The target is N-acetyltransferase GCN5 from Alphaproteobacteria, possibly a single domain of it.

Target sequence: MALFPRKREFVVRPLEVADSLVLADMHAEDFARPWSDAEFESLLTQEGVFGFAVSEIGRKPPQLAGFVLARQAADEGEILTILVARNQRRHGLGRQLMDAVLFRMHGDRAAALFLEVDETNAAAIALYRRLGFRQVGGRPDYYRDANGRRTSAIVMRRDLR

Starting binder, 81 residues: DLSMDEEQARRLFRRLVRLVLRRDPNVSKSKAASLVRMYARLYLEQRGFAEESIEKIMAAIDEFLKEELGAFMEEFRRENR

In silico complex, binder last:
């Protein structure tokens, strides 16, 4: 059966408050200034905040491979954070998470979705352009890497209506 | 493979008790224990711990539930009143 590789399949589900600890620990692995479990809990209980997790089907135990958190206020939304675990990248999971957000916000009659992305993250920027986002601004010295160096954010927008 | 020593397991336990109490400050000890057990297992599964490790960590969580839950719930409630 070595030449019949099992297709790796992933499922997306809504985030719940109980996910806060997993989200915080995953966030701390990738971000210099991570958010705490209390901060994730606070966000997940706020009106207009929602999110999705993606996990691999058939893995035992199932492992959370990534997540996205978004906020909608009135008819505009923003991505608060998105993360795919380092060992799970290149499986289209960032796209699956973004598709879930876009579907939810379209159903909620949102007009636009905004995000900020590190200017050096060419893969994420390319994904967002394929998803219909375009650059509308920037934030100088917005991000900080592990060495304390600052990079700029690109602000991107997608019209939903 | 991921692993967790006793102090890490105690920290997970305490984080989960705080989560349960923040969402339902008046929760019974029996229900809090059930929720903490359930959430601990879900956390360990979602973080990718192997089943053998989960069983060992859950045994530690069960001991903390027996020996520490009541006192910790009282401490939390006192500090948040």
């Amino acid at each position: 059966m070595a030449l019949f590789p099992r297709k790796r399949e992933f499922v997306v589900r809504p985030l719940e408050v109980a996910d806060s600890l997993v989200l915080a620990d995953m966030h701390a692995e990738d971000f210099a200034r991570p958010w705490s479990d209390a901060e994730f809990e606070s966000l997940l209980t706020q009106e207009g905040v929602f999110g999705f997790a993606v996990s691999e089907i058939g893995r035992k135990p199932p492992q959370l491979a990534g997540f996205v958190l978004a906020r909608q206020a009135a008819d505009e939304g923003e991505i608060l954070t998105i993360l795919v675990a380092r060992n799970q990248r290149r499986h289209g999971l960032g796209r699956q998470l973004m598709d879930a957000v876009l579907f939810r916000m379209h159903g909620d009659r949102a007009a636009a979705l905004f995000l900020e992305v590190d200017e050096t993250n060419a893969a994420a920027i390319a994904l967002y352009r394929r998803l219909g986002f375009r650059q509308v601004g920037g934030r100088p010295d917005y991000y900080r890497d592990a060495n304390g160096r600052r990079t700029s954010a690109i602000v991107m927008r997608r019209d939903l209506r | 493979d991921l692993s967790m020593d006793e102090e890490q397991a105690r920290r997970l336990f305490r984080r989960l008790v705080r989560l349960v109490l923040r969402r339902d400050p008046n929760v019974s000890k029996s229900k809090a224990a059930s929720l903490v057990r359930m959430y601990a297992r879900l956390y360990l599964e979602q973080r990718g711990f192997a089943e053998e490790s989960i069983e060992k960590i859950m045994a530690a969580i069960d001991e903390f539930l027996k020996e520490e839950l009541g006192a910790f719930m009282e401490e939390f409630r006192r500090e948040n009143r």

Every structure and every outcome here is computed, not measured: the binding effects are believable, but they remain predictions.

### Trial 1: Q46->L

The first mutant carries one swap in helix 2 of the binder, Q46->L. Predicted affinity increases, a plain gain. The starting design gives no binding arrangement that the model trusts, so there are no old contacts to compare. With L46 in place, a pose settles. The leucine lies against the target's V22 and L64, and its backbone hydrogen-bonds with the backbone of L64. A likely reason is that a greasy side chain suits these two greasy neighbours better than polar glutamine does. The working design now carries L46.

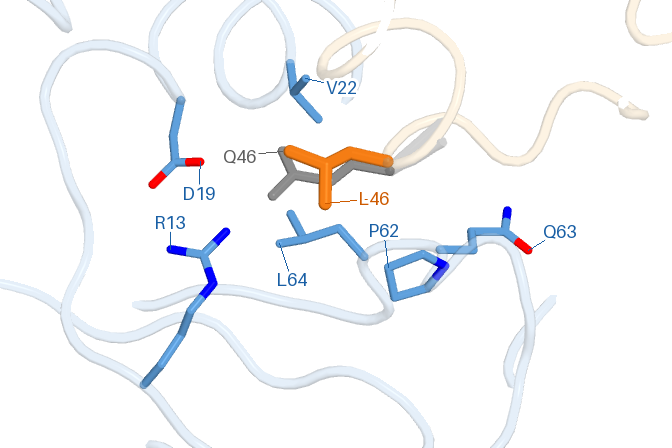
Close-up of Q46->L, with the old side chain in gray, the new one in orange and the target's residues, including V22 and L64, in blue. In every panel, a dashed line is a polar contact in that particular model; the text goes by what most predictions agree on, which may be fewer bonds.

### Trial 2: L16->M

Next comes L16->M, in helix 1 of the binder. Predicted affinity falls, clearly though not drastically. Both side chains are hydrophobic, and both rest on the target's L21, so the direct contact doesn't explain the drop. Something does shift nearby: the binder's R15 loses its salt bridge with the target's D37, and the binder's R22 picks one up with that same aspartate. That trade may matter, but the contacts can't prove it. L16 stays.

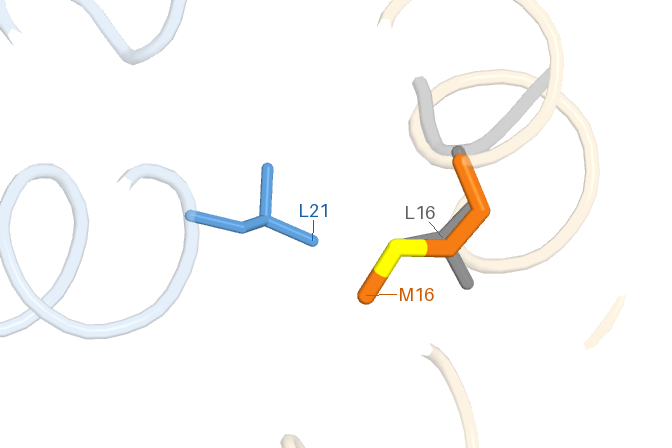
Close-up of L16->M beside the target's L21.

### Trial 3: D1->S

This swap sits at the very start of the chain, in a loop: D1->S. The predicted effect is neutral, about the same as the working design. Neither the aspartate nor the serine keeps a steady contact with the target. Removing a negative charge here probably changes little because nothing on the target is close enough to feel it. The working design keeps D1.

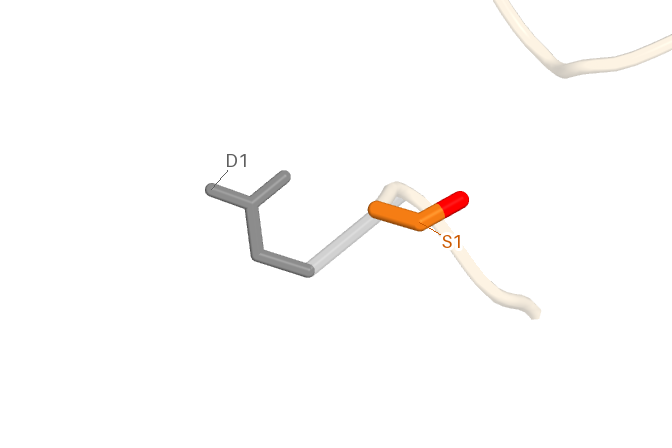
Close-up of D1->S, with the old binder laid onto the new pose and no target residue near enough to draw.

### Trial 4: L19->F

Back in helix 1, the mutant has L19->F. The modelled interaction gets much stronger, a large gain. In the working design, L19 touches only the target's E41. F19 still touches E41, and now also covers V17, A18 and L21 of the target. Elsewhere, the side chain of the binder's R15 gains a hydrogen bond to the backbone of L21. The larger aromatic ring probably helps by filling more of this hydrophobic patch. F19 joins L46 in the working design, and every later mutant is built on the pair.

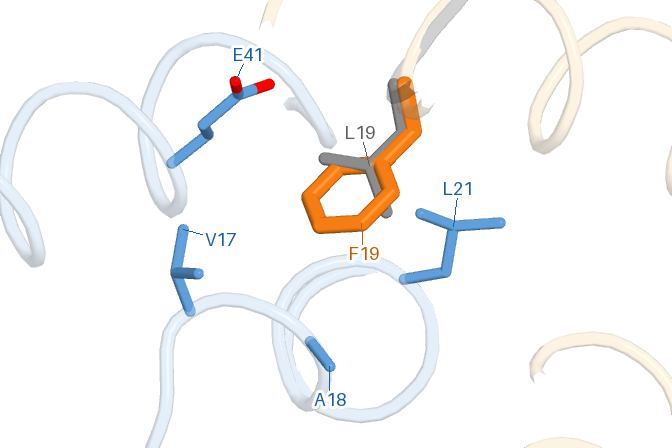
Close-up of L19->F among the target's V17, A18, L21 and E41.

### Trial 5: R15->L

The swap is R15->L, in helix 1. Predicted affinity drops sharply. In the working design, R15 does several jobs: it forms salt bridges with the target's D25 and D37, lies along L21, and hydrogen-bonds to that residue's backbone through its side chain. With L15, the model no longer commits to a pose. Leucine could still suit L21, but it has no positive charge to offer two aspartates, and that is the likely problem. R15 stays.

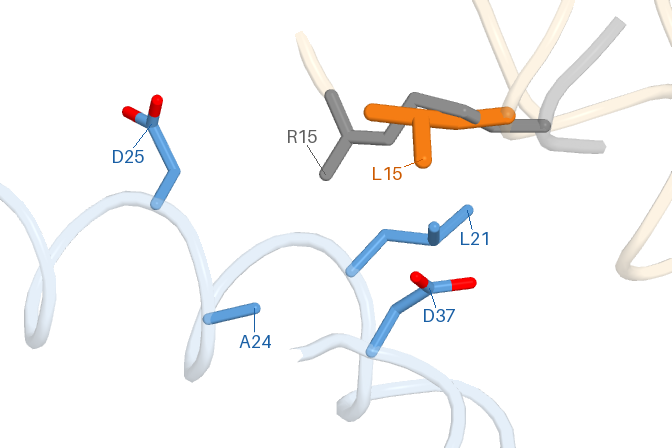
Close-up of R15->L near the target's L21, A24, D25 and D37.

### Trial 6: R23->A

Here another helix 1 arginine is cut short: R23->A. Predicted affinity is essentially unchanged. That is surprising, because R23 rests on the target's V17 and makes a salt bridge with E41, while A23 only grazes E41. The binder's R47 also loses its salt bridge with D25. On paper that is a real loss of contacts, yet the prediction barely notices. The salt bridge at position 23 seems to carry little weight by itself. R23 remains in the working design.

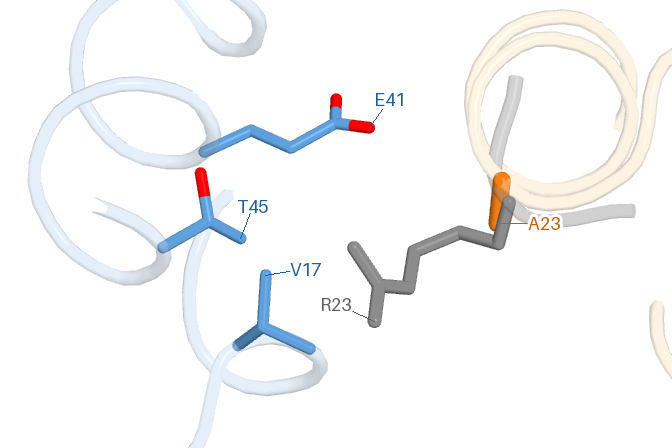
Close-up of R23->A near the target's V17, E41 and T45.

### Trial 7: L12->R

This mutant puts a charge in helix 1 with L12->R. The predicted effect is strongly negative. L12 makes only light contact with the target's L21, so there is little direct contact to lose, but with R12 the predicted complex no longer holds a dependable arrangement. Presumably a charged side chain is poorly placed next to a hydrophobic leucine. The working design keeps L12.

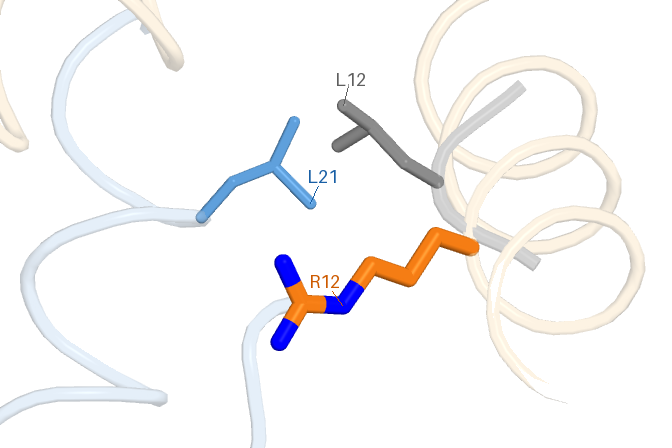
Close-up of L12->R beside the target's L21.

### Trial 8: R47->Q

Over in helix 2, the swap is R47->Q. Predicted affinity is far lower. R47 covers the target's V22, forms salt bridges with D25 and E29, and uses its own backbone to hydrogen-bond to Q63. With Q47, none of this can be read with confidence, because the pose itself is lost. Glutamine is polar but uncharged, so it can't pair with the two acidic residues as arginine does, and that probably hurts. R47 stays.

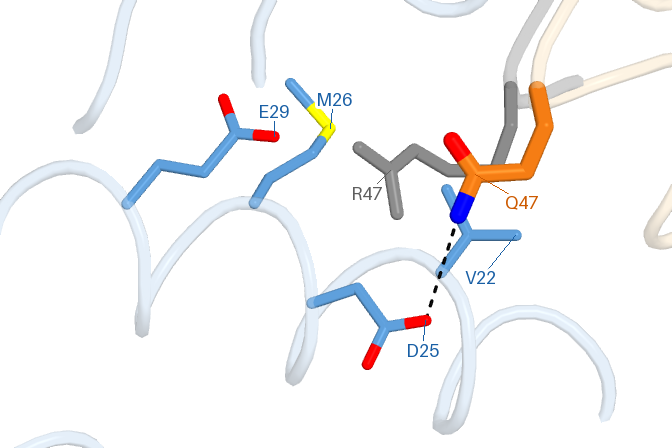
Close-up of R47->Q near the target's V22, D25, M26 and E29.

### Trial 9: L42->V

A gentler swap follows in helix 2, L42->V. The modelled interaction gets neither stronger nor weaker. L42 just brushes the target's A18, and V42 makes no lasting contact at all. Since the leucine contributes so little contact to begin with, trimming it probably costs little. The working design is left with L42.

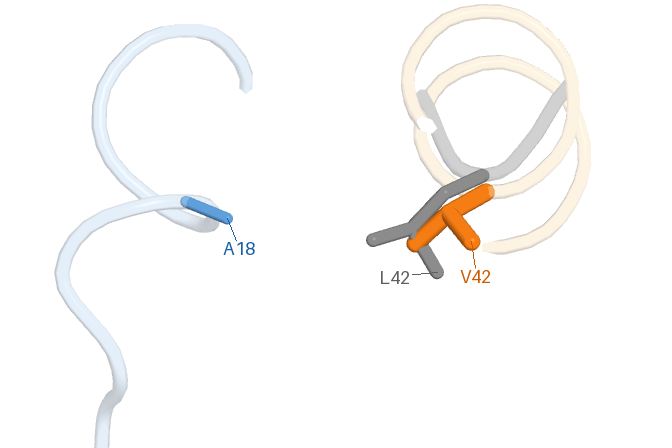
Close-up of L42->V near the target's A18.

### Trial 10: R15->N

We return to position 15 with R15->N. Predicted affinity falls a long way, much as it does with leucine. The asparagine is polar, unlike leucine, but it is short and carries no charge. The arginine's salt bridges with the target's D25 and D37 are gone from view, along with its hold on L21, and no trustworthy pose replaces them. Polarity alone doesn't seem to be enough here. R15 is retained.

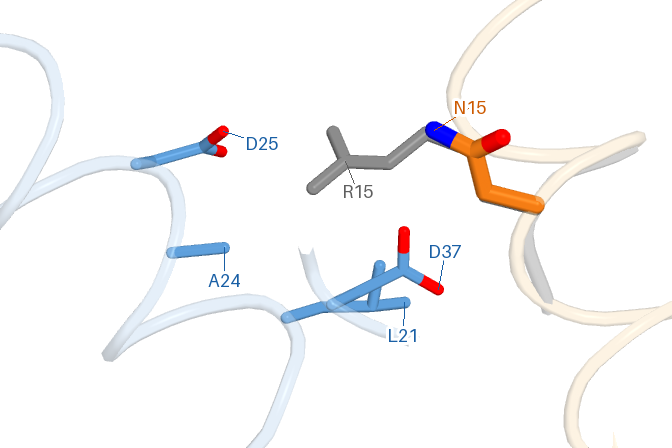
Close-up of R15->N near the target's L21, A24, D25 and D37.

### Trial 11: L16->V

Position 16 comes up again, this time as L16->V and with F19 present. Predicted affinity holds level. L16 lies against the target's L21, while the smaller V16 just skims it. Valine is still hydrophobic, which may be why the thinner contact is tolerated. The methionine tried earlier at this position does worse, but against a different working design, so the two aren't strictly comparable. L16 stays.

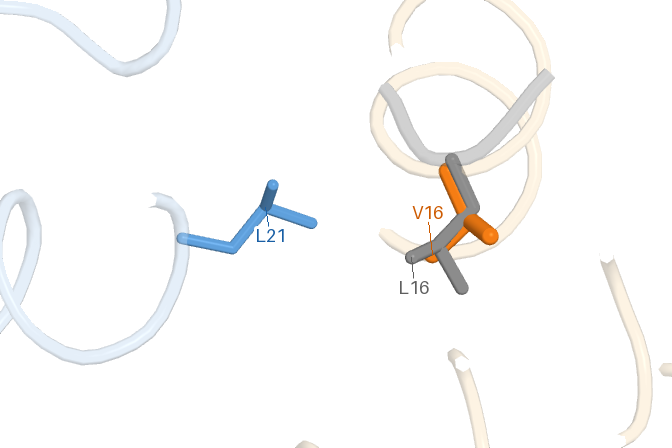
Close-up of L16->V beside the target's L21.

### Trial 12: L12->V

Now a milder change at position 12, L12->V. Predicted affinity is lower, a plain loss but smaller than the one with arginine. Leucine and valine both touch the target's L21 only lightly, so the direct contact hardly differs. The losses are elsewhere: R15's hydrogen bond to the backbone of L21, F19's contact with L21, and L46's contact with L64. Those knock-on changes probably account for the drop. L12 is kept.

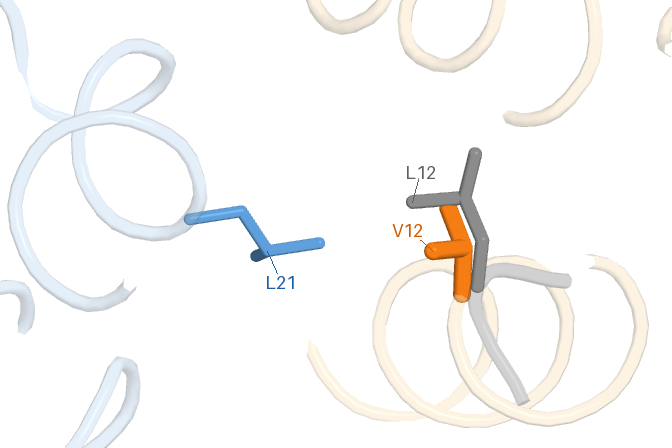
Close-up of L12->V beside the target's L21.

### Trial 13: D1->S

The first residue is swapped again, D1->S, now in the design that carries F19. Predicted affinity stays about where it is. As before, neither side chain keeps a steady contact with the target. The same swap gives the same answer in two versions of the binder, which fits a loop end that sits away from the interface. D1 stays.

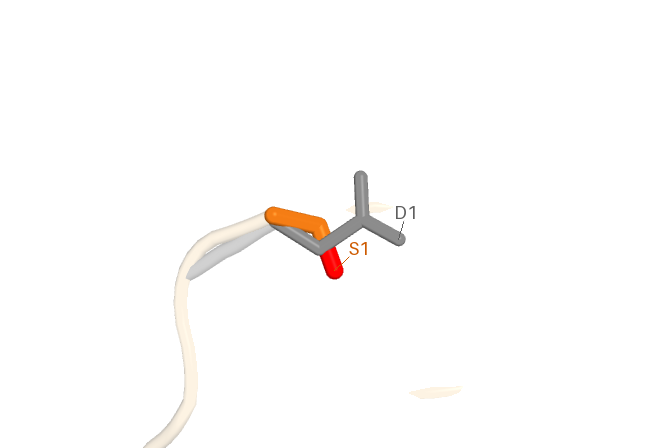
Close-up of D1->S in the F19-bearing design, with no target residue near enough to draw.

### Trial 14: L46->V

This mutant alters the residue introduced at the outset: L46->V, in helix 2. The modelled interaction becomes far weaker. Yet the listed contacts are identical: valine also rests on the target's V22 and L64, and its backbone still pairs with that of L64. Valine is smaller than leucine, but the contacts give no explanation for so large a loss. The working design keeps L46.

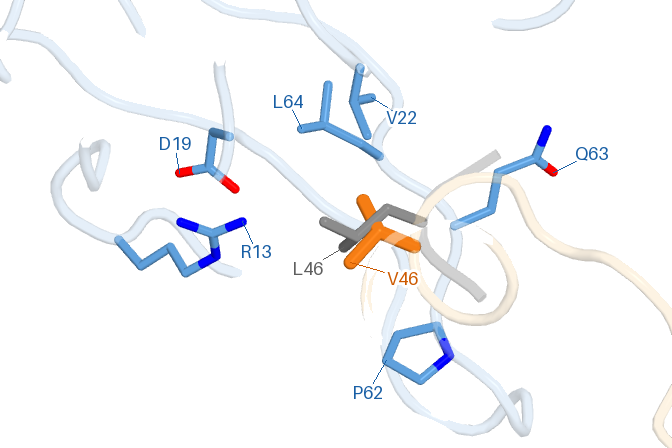
Close-up of L46->V near the target's V22, Q63 and L64.

### Trial 15: R23->K

Position 23 returns with R23->K. The predicted effect is strongly negative. Lysine keeps the positive charge, yet here it only skims the target's E41, and the contact with V17 is lost. The binder's L46 also lets go of L64. Losing the salt bridge can't be the whole story, because alanine loses it too and holds level. What makes lysine worse than alanine isn't clear from the contacts. R23 stays.

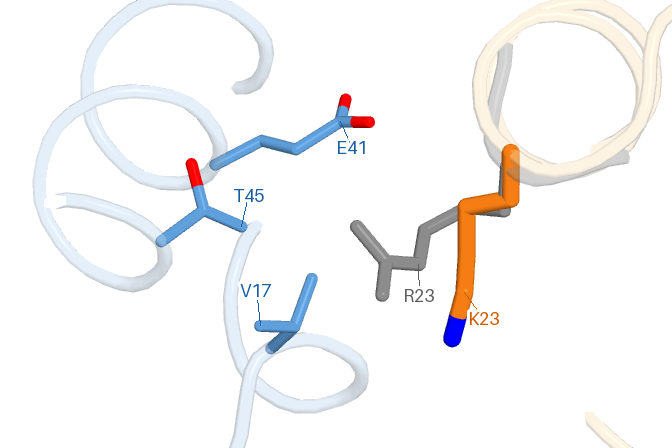
Close-up of R23->K near the target's V17, E41 and T45.

### Trial 16: R15->Q

Position 15 is tested with a longer polar side chain, R15->Q. Predicted affinity again decreases sharply. Glutamine is longer than asparagine and can still hydrogen-bond, but it is neutral. Facing the target's D25 and D37, that missing charge is again the likeliest fault, and the model finds no pose it can stand behind. The arginine remains.

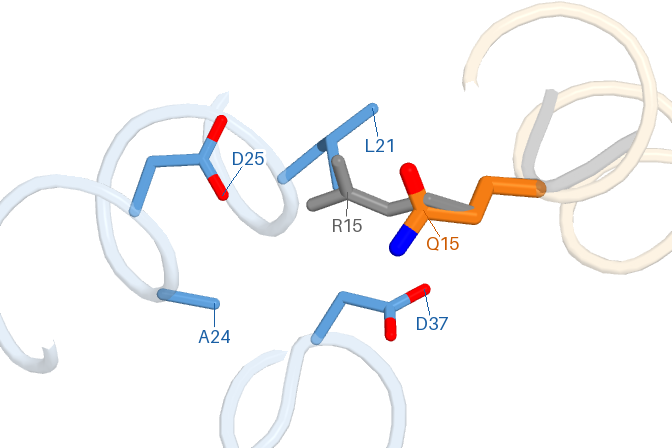
Close-up of R15->Q near the target's L21, A24, D25 and D37.

### Trial 17: E45->S

In helix 2, the swap is E45->S. Predicted affinity neither rises nor falls appreciably. E45 rests on the target's P61, whereas S45 makes faint contact with P61, P62 and Q63. Proline has no charge to pair with glutamate, so giving up the negative charge probably costs little. E45 stays in the working design.

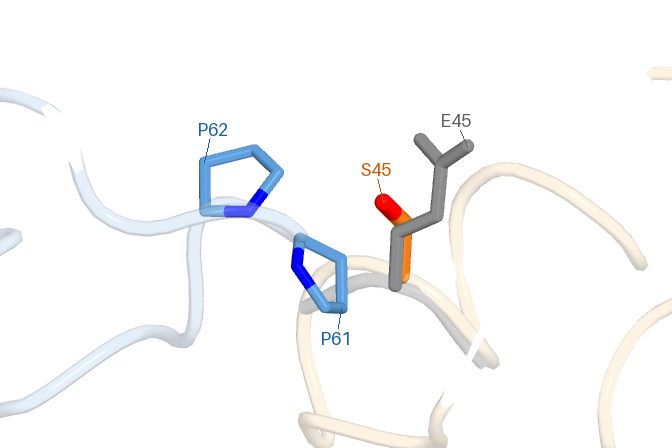
Close-up of E45->S near the target's P61 and P62.

### Trial 18: R15->Y

One more swap at position 15: R15->Y. Predicted affinity is far lower once more. Tyrosine is large and aromatic and can hydrogen-bond, but it can't supply the positive charge that arginine sets against the target's D25 and D37. No reliable pose emerges. The working design keeps R15.

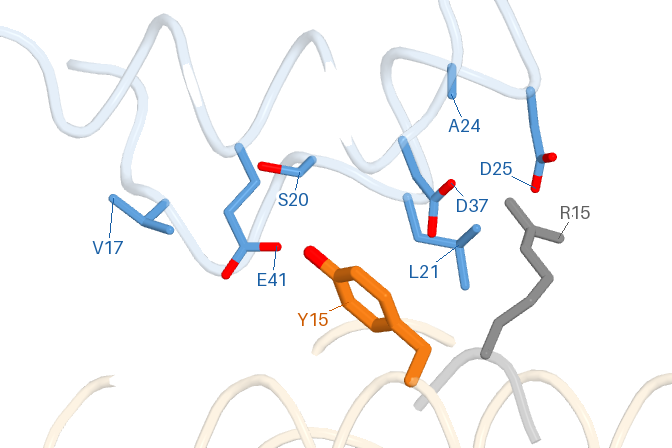
Close-up of R15->Y near the target's L21, D25, D37 and E41.

### The final design

The best design overall is the one from trial 4, which differs from the start by Q46->L and L19->F. Its predicted affinity is far higher than that of the starting design.

Final binder: DLSMDEEQARRLFRRLVRFVLRRDPNVSKSKAASLVRMYARLYLELRGFAEESIEKIMAAIDEFLKEELGAFMEEFRRENR

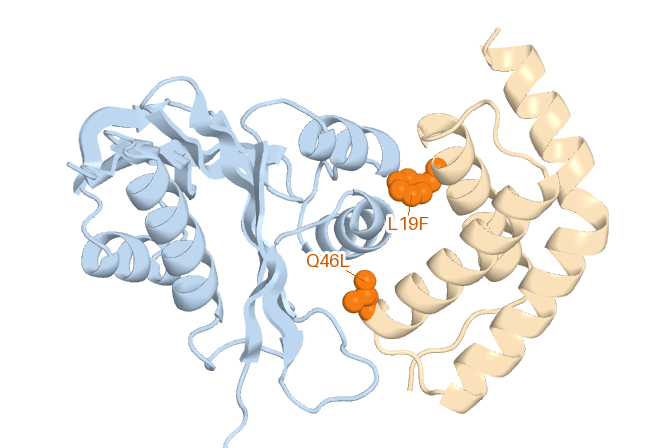
The whole final complex, with the target in pale blue, the binder in pale orange and the side chains that differ from the start as orange spheres.

### What this target wants from a binder

The predictions favor a binder that combines hydrophobic contact with well-placed positive charge. At position 19, a large aromatic side chain is favored over leucine, covering the target's V17, A18 and L21. At position 46, leucine is preferred to both glutamine and valine, though its advantage over valine is unexplained.

Position 15 calls for arginine, facing D25 and D37: leucine, asparagine, glutamine and tyrosine all do far worse. Arginine is also favored at 47, near D25 and E29, although only glutamine has been tried against it. Position 12 should stay leucine; valine costs something and arginine costs far more.

Position 23 is less tidy. Arginine and alanine come out level, while lysine is much worse, so charge alone is a poor guide there. At 16, valine is tolerated, and methionine looks worse in the earlier design. Positions 1, 42 and 45 accept the swaps tried and look like places with some freedom.

The things to avoid, then, are neutral side chains at 15 and 47, and a charge at 12. Y39 and Y43 also touch the target, with Y43 hydrogen-bonding to D25, but neither has been varied, so their importance remains open.